Engineer: The site poses a mixed chemical problem: greasy, aromatic side chains that favor burial lie among charged and polar ones that need partners or water. The target is SarZ, an HTH-type transcriptional regulator from Bacillota, and the binder is a helical minibinder of 67 residues.

Target sequence: MNNKEMAKQLFMLVGLMQREPIKKMQKISQGEMAMLGFLTYEKSETNPKELSERFNLSTARVANTLNSLERKEYIKRVHDSFDRRKVMVYITEKGKEVFTETEKEALNEFSKLLSYLGENDSLCLLKIVDKIEAFYSQK

Starting binder: PLWLFWLAQAQAEDVFEQVEREEDDPEEIARRAFETLTERNAGDPRLTLLVRLAGSVLAAELAARRS

Predicted structure:
């Protein structure tokens, strides 16, 4: 097996590891989780411009994601009483609950993988990831 | 830290969608997408790693879908 074949297999496997926890839940996209995570851990309030700039996402992607989150009642938009064009975005209690439960399930899925690998292989994996991070940081 | 993984995937998907509107060749789509992802995240080595990994998966899926 050559490095090109190994690289193809590795790229697909990494994708599965990143996406499987979200896929099993099927209620919520990765963009939605990213925004709920930001609102939960970084700032309890924001605006669409900050999300677009901070996340390097197009305004169309941000608008679509915010519309979906609001429809699901995971966020609310509050207009400035003086200037209706100024909109603040807040996470709701329902949104925090969904984010926290989704994060917990994702961690549980990763924990199952690590338990399957065993402690020694899990520690090896972390060392390999550190080497990969170092490789990209040099460039 | 875990929500940064979701951010990386979302950004990569956004960039690939933008390039796909203007380009049909899977190899050129991937090349342009990687250039954009690398430029946008140049100041953050950890996020750059995560977006490049997400982009690599998307590039592989694109190539398989159109082969």
């Amino acid at each position: 097996m050559n490095n090109k074949e190994m690289a193809k297999q590795l790229f697909m496997l990494v994708g599965l590891m990143q996406r499987e926890p979200i896929k099993k839940m099927q209620k919520i996209s990765q963009g939605e989780m990213a925004m709920l995570g930001f609102l939960t851990y970084e700032k309890s309030e924001t605006n669409p411009k900050e999300l677009s700039e901070r996340f390097n996402l197009s305004t169309a992607r941000v608008a679509n994601t915010l519309n979906s989150l609001e429809r699901k009642e995971y966020i609310k938009r509050v207009h400035d009483s003086f200037d209706r064009r100024k909109v603040m975005v807040y996470i709701t209690e329902k949104g925090k609950e969904v984010f926290t439960e989704t994060e917990k399930e994702a961690l549980n899925e990763f924990s199952k993988l690590l338990s399957y690998l065993g402690e020694n292989d899990s520690l090896c994996l972390l060392k390999i990831v550190d080497k990969i991070e170092a490789f990209y940081s040099q460039k | 830290p875990l929500w940064l993984f979701w951010l990386a995937q979302a950004q990569a998907e956004d960039v690939f969608e933008q390039v796909e509107r203007e380009e049909d060749d899977p190899e050129e789509i991937a090349r342009r997408a990687f250039e954009t992802l690398t430029e946008r995240n140049a100041g953050d080595p950890r996020l750059t790693l995560l977006v490049r990994l997400a982009g690599s998966v998307l590039a592989a899926e694109l190539a398989a879908r159109r082969s």

Analyst: Every structure and every change in binding here is computed, not measured. Each trial is compared with the parent, the best design so far. The starting binder has no reliable placement on the target, so its residues have no contacts to cite.

Engineer: Trial 1 is L2Y/Q9E/E13K, all in the binder's first helix. How does it bind compared with the parent?

Analyst: It is predicted to bind more weakly, and its placement stays uncertain. An aromatic ring near the tip and rearranged charges supply no evident anchor. The parent stays.

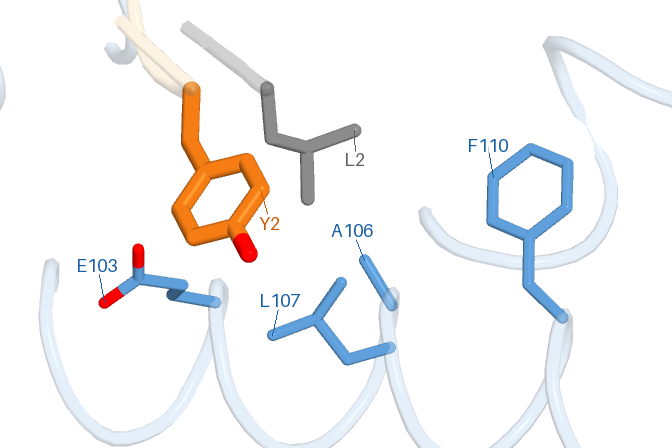
L2Y near target E103, A106, L107 and F110, with the old side chain gray, the new one orange and target residues blue, as in all close-ups. Throughout, dashed lines are the polar contacts of just the one model drawn; some don't hold up in repeat predictions, and the text doesn't count them.

Engineer: If D14Y/L50S were made, in helices 1 and 3, would binding suffer?

Analyst: Yes, predicted binding would suffer, again without a settled position. Serine may weaken the binder's own packing where leucine was, but I can't separate the changes.

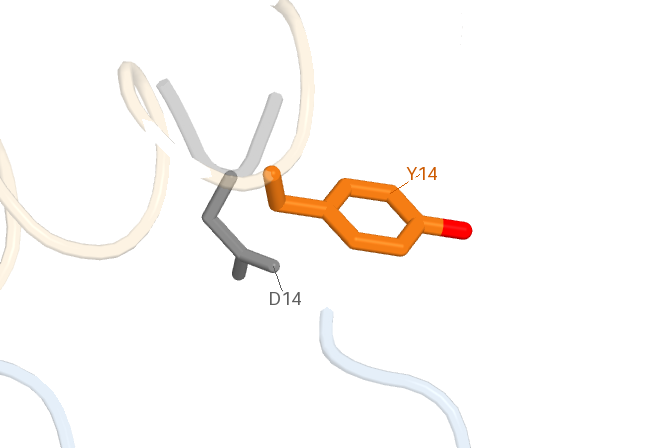
D14Y, with the old binder laid onto the new pose and no target residue near enough to draw.

Engineer: Is binding impaired by W6P/Q9R in helix 1, together with E61N in helix 3?

Analyst: Yes, the prediction is impaired, and the docking remains unresolved. Proline is a plausible culprit, since it removes a large ring and interrupts a helix's backbone hydrogen bonds.

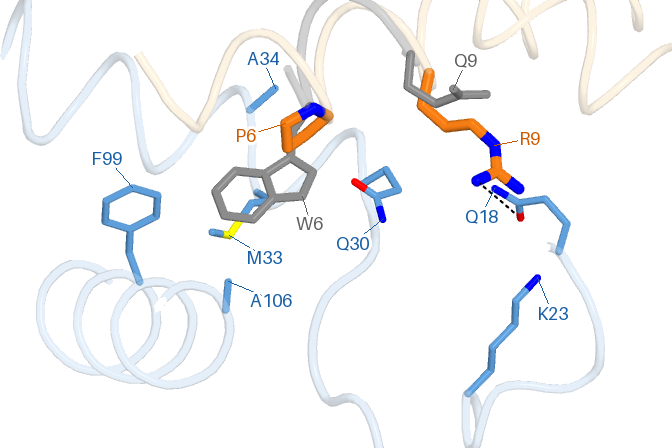
W6P and Q9R, with target residues including Q18, Q30, M33 and F99.

Engineer: What is L49F/V57A/E61Y, all in helix 3, likely to do?

Analyst: Likely nothing much: predicted binding is about the same. Redistributing bulk along this helix yields no dependable placement, so the parent stays.

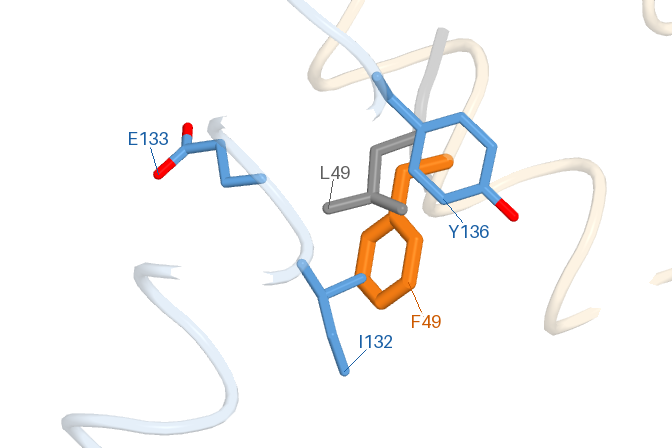
L49F near target I132, E133 and Y136.

Engineer: Could W3A/E13D, in helix 1, give a tighter hold?

Analyst: No, the computed hold is looser, with the position still in doubt. Alanine gives up a broad nonpolar surface and aspartate favors helices less than glutamate, so either could contribute.

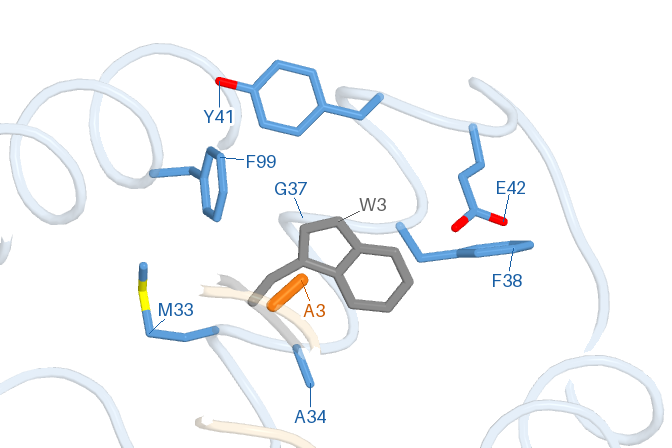
W3A, with target residues including G37, F38, Y41 and F99.

Engineer: How does W3E/R46D compare? It puts acids in helices 1 and 3.

Analyst: It is predicted to bind more weakly and still finds no convincing site. Both trials that remove W3 lose ground, which hints that the ring matters, though each includes another change.

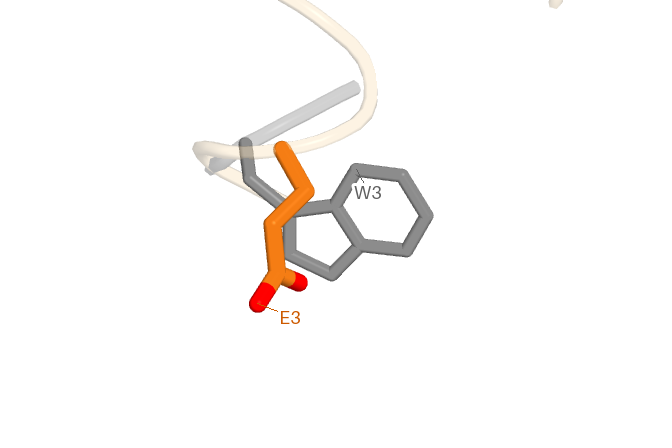
W3E, with the old binder superposed on the new pose and no target residue within drawing range.

Engineer: Would binding suffer with L2T/D14E, both in helix 1 of the still unplaced starting binder?

Analyst: No, predicted binding would improve greatly, and a definite pose appears. The binder's T2 rests against target E103 and hydrogen bonds to it. Its E14 lies against target L57, S58 and R61, hydrogen bonding to S58, including its backbone.

Threonine offers a hydroxyl that leucine lacks, and glutamate reaches one carbon farther than aspartate. Together they may fasten the helix at separate points, though neither can take sole credit. This becomes the parent.

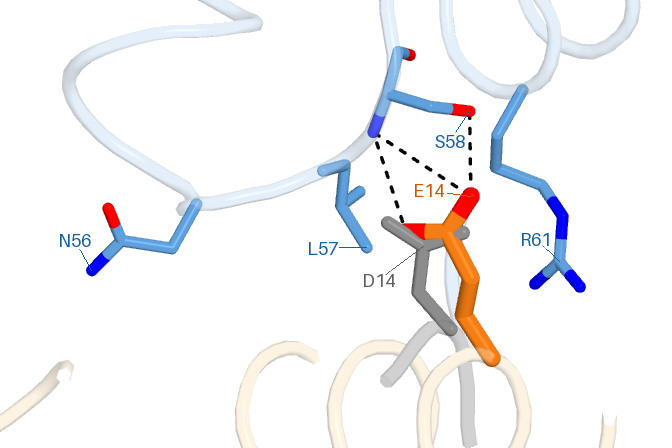
D14E beside target N56, L57, S58 and R61.

Engineer: In helix 3, L49 touches target I132 and Y136, while R52 leans on Y136 and hydrogen bonds to it. Is binding impaired by L49M/R52V?

Analyst: Not at all; the prediction is enhanced. M49 keeps the old contacts and extends to target V129 and E133. V52 still touches Y136, without the hydrogen bond, and binder P45 now meets that ring too. Flexible methionine probably follows this surface better, and closer nonpolar packing may outweigh the lost bond. Both changes carry forward.

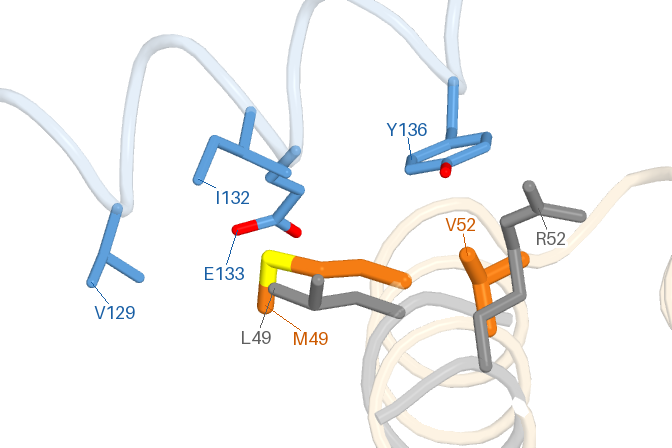
L49M and R52V with target V129, I132, E133 and Y136.

Engineer: Binder W3 nestles among target G37, F38, Y41, E42, F55 and F99, and R40 in helix 2 touches target N56. What is W3F/R40Y likely to do?

Analyst: Likely diminish binding, by a large predicted margin. F3 loses target F55 and F99, while Y40 still touches N56. The binder shifts: P1 meets target Y41, W6 hydrogen bonds to target Q30, and E14 gains a salt bridge to target R61 but stops packing against S58.

Those gains don't compensate. I infer that phenylalanine is too small to span the tryptophan's pocket, although R40Y may share the blame. The parent stays.

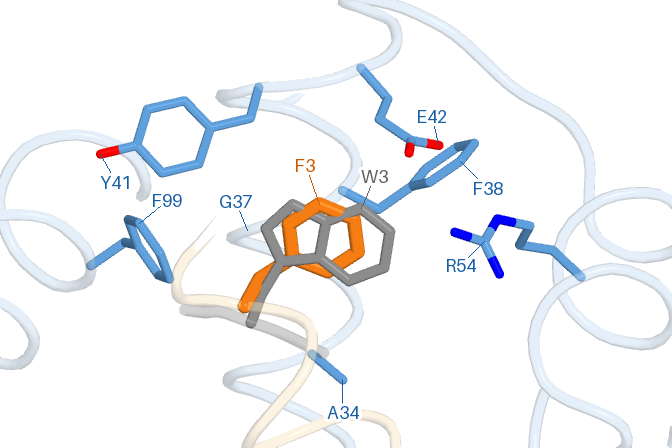
W3F, with target residues including G37, F38, Y41, E42 and F99.

Engineer: In helix 3, L47 has no lasting target contact and L53 touches target V14. Could L47M/L53F tighten the hold?

Analyst: Yes, the modelled hold is tighter. F53 contacts target I132 in place of V14, M47 stays out of the interface, and binder Q11 stops packing against target N56. The larger ring may fill nonpolar space better, but an indirect effect of M47 is possible. This is the new parent.

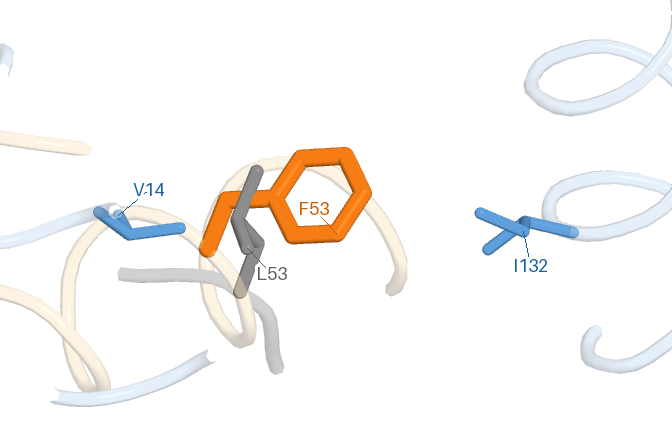
L53F with target V14 and I132.

Engineer: Farther along helix 3, A60 touches target F11 and A64 has no steady partner. How does A60S/A64R compare?

Analyst: It is predicted to bind much as the parent does. S60 keeps the F11 contact. R64 reaches target R19, bringing positive charges together, and binder F53 loses target I132. Added contact may be offset by repulsion. Neither change is kept.

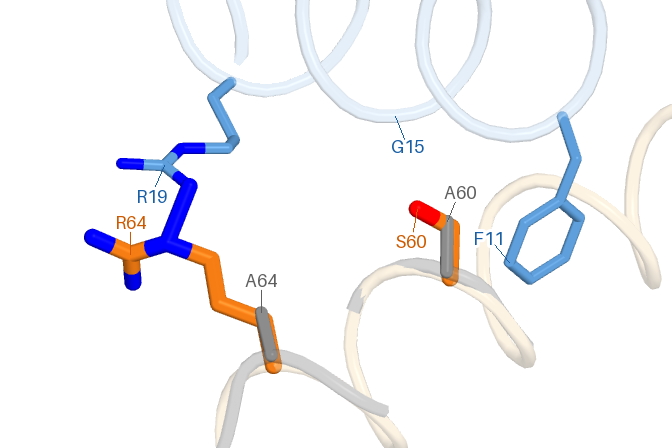
A60S and A64R with target F11, G15 and R19.

Engineer: Binder W6 sits among target Q30, M33, A34, F99, E103 and A106. V57, in helix 3, touches target V14, G15 and Q18. Would binding suffer with W6V/V57S?

Analyst: Yes, severely in the prediction, and the binder no longer has a reliable placement. Valine cannot cover the surface that tryptophan does, so I suspect W6V most, although V57S isn't tested separately. The parent stays.

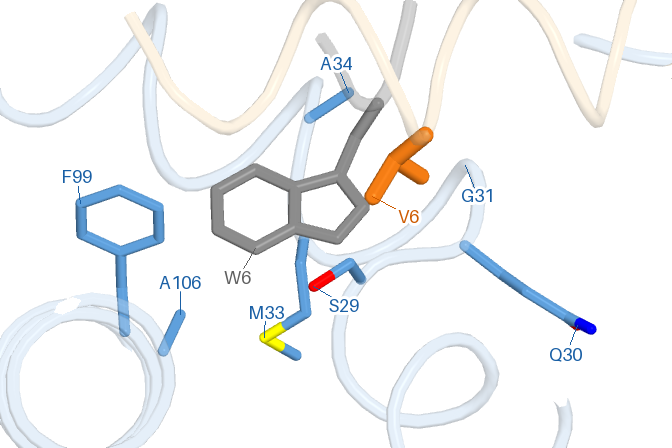
W6V, with target residues including Q30, M33, A34, F99 and A106.

Engineer: Neither A63 nor A64, near the end of helix 3, holds a steady target contact. Is binding impaired by A63F/A64R?

Analyst: No, computed binding is preserved, without a gain. F63 reaches target F11, but R64 again approaches the like charge of target R19, and binder F53 again loses target I132. The aromatic contact may be too peripheral to help, or its benefit may be cancelled. The parent stays.

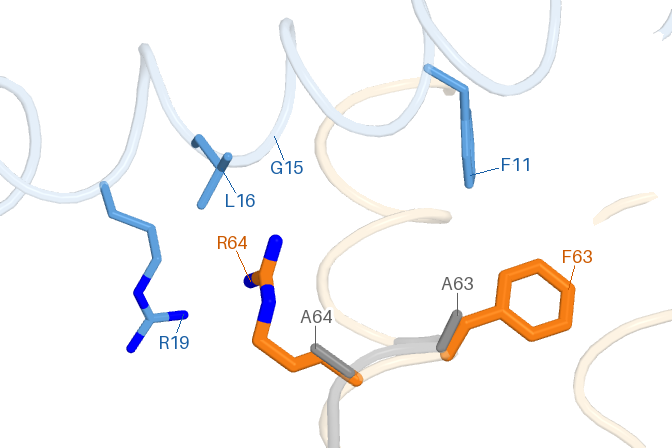
A64R and A63F with target F11, G15, L16 and R19.

Engineer: Binder R40 now makes a backbone hydrogen bond with target N56, and A60 touches target F11. What is R40Q/A60S likely to do?

Analyst: Likely nothing; the prediction is about level. Q40 retains that bond and also rests against N56, while S60 still touches F11. With these contacts preserved, arginine's charge seems dispensable here. Neither change carries forward.

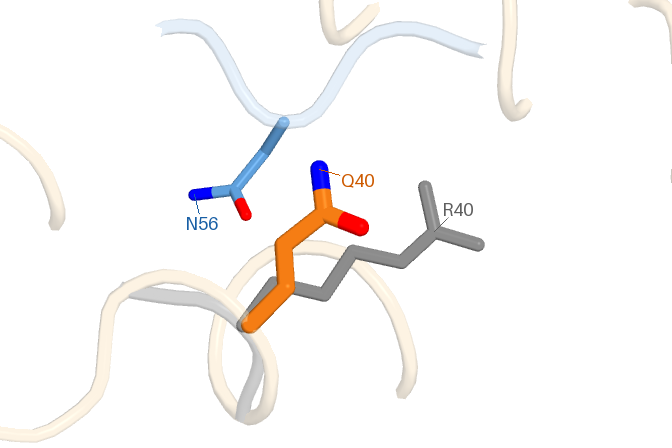
R40Q beside target N56.

Engineer: Q11 in helix 1 hydrogen bonds to the backbone of target F55. P45 in helix 3 lies against target Y136 and S137. Could Q11S/P45Y give a tighter hold?

Analyst: No, the predicted hold is far looser and the pose becomes uncertain. Serine may be too short to reach that backbone, while tyrosine may crowd a spot that suits compact proline. Either could be responsible, and the parent stays.

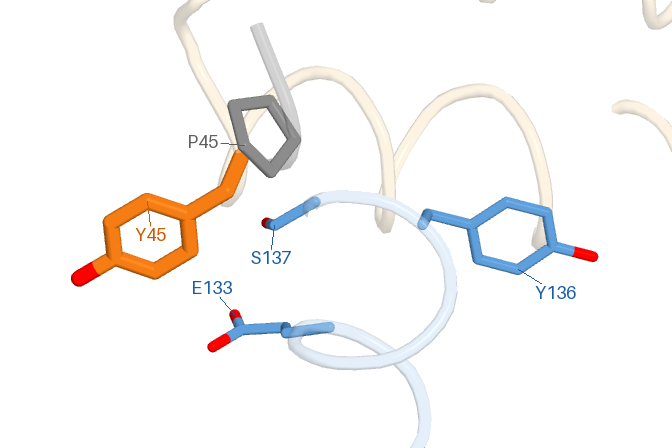
P45Y with target E133, Y136 and S137.

Engineer: W6G/R40K changes the tryptophan lying against target M33, F99 and their neighbors, and the arginine bonded to target N56. How does it compare?

Analyst: It is predicted to bind far more weakly, with no trustworthy placement, and is dropped. Glycine removes the side chain and tends to loosen a helix. Since position 40 tolerates glutamine and both W6V and W6G accompany a lost pose, the missing tryptophan is the likelier cause.

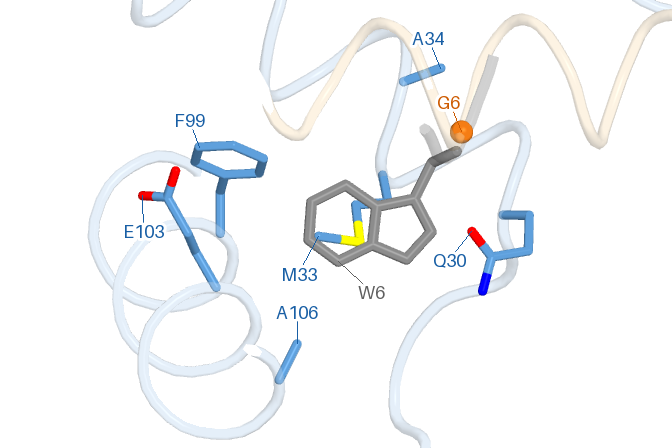
W6G with target Q30, M33, A34, F99, E103 and A106.

Engineer: Binder L4 in helix 1 and L58 in helix 3 have no steady target contacts, while V57 touches target V14, G15 and Q18. Would binding suffer with L4E/V57G/L58Q?

Analyst: No, it is predicted to improve. E4 and Q58 stay out of the interface, and G57 only grazes target Q18. Binder Q9 now hydrogen bonds to Q18. Binder F53 leaves target I132 to lie against Q18 and form a backbone hydrogen bond with it.

Removing valine may make room around Q18, and polar replacements for the leucines may suit water better. No change is isolated, but the earlier V57S loss now looks more likely due to W6V, since an even smaller residue is accommodated here. All three carry forward.

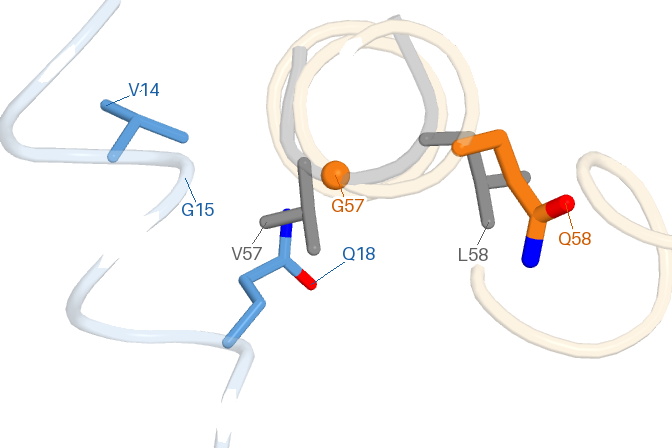
V57G and L58Q with target V14, G15 and Q18.

Engineer: Which design is best overall?

Analyst: That one, combining L2T/L4E/D14E/L47M/L49M/R52V/L53F/V57G/L58Q. Its predicted binding is far better than the start's, with a confidently modelled interface.

Final binder: PTWEFWLAQAQAEEVFEQVEREEDDPEEIARRAFETLTERNAGDPRMTMLVVFAGSGQAAELAARRS

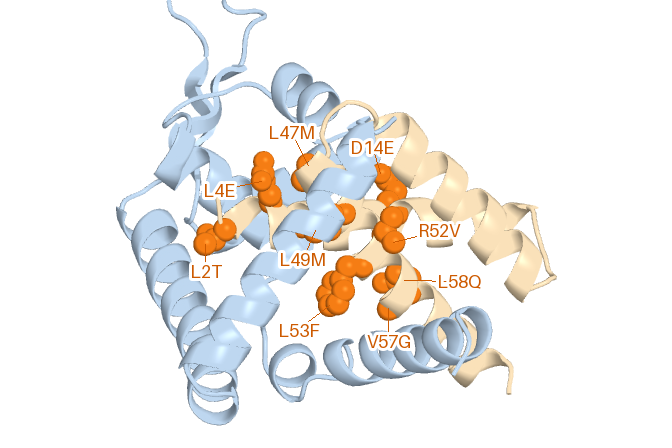
The whole final complex, with the target pale blue, the binder pale orange and side chains that differ from the start as orange spheres.

Engineer: What does this target want from a binder?

Analyst: The predictions favor tryptophans at binder positions 3 and 6, the first against target F38, Y41, F55 and F99, the second against M33, A34 and F99. Around them they favor polar side chains with suitable reach: T2 to target E103, Q9 to Q18, Q11 to the F55 backbone, and E14 to S58. Binder E17 and R46 add salt bridges to target R61 and E133.

On helix 3, they favor compact P45, flexible M49 and nonpolar V52 around target Y136, with aromatic F53 and little bulk at 57 near target Q18. Positions 40 and 60 tolerate glutamine and serine, and arginine at 64, near target R19, brings no predicted gain. Because the changes come in groups, the warnings are inferences: avoid shrinking either tryptophan, and avoid pairing a shortened residue 11 with a bulky residue 45.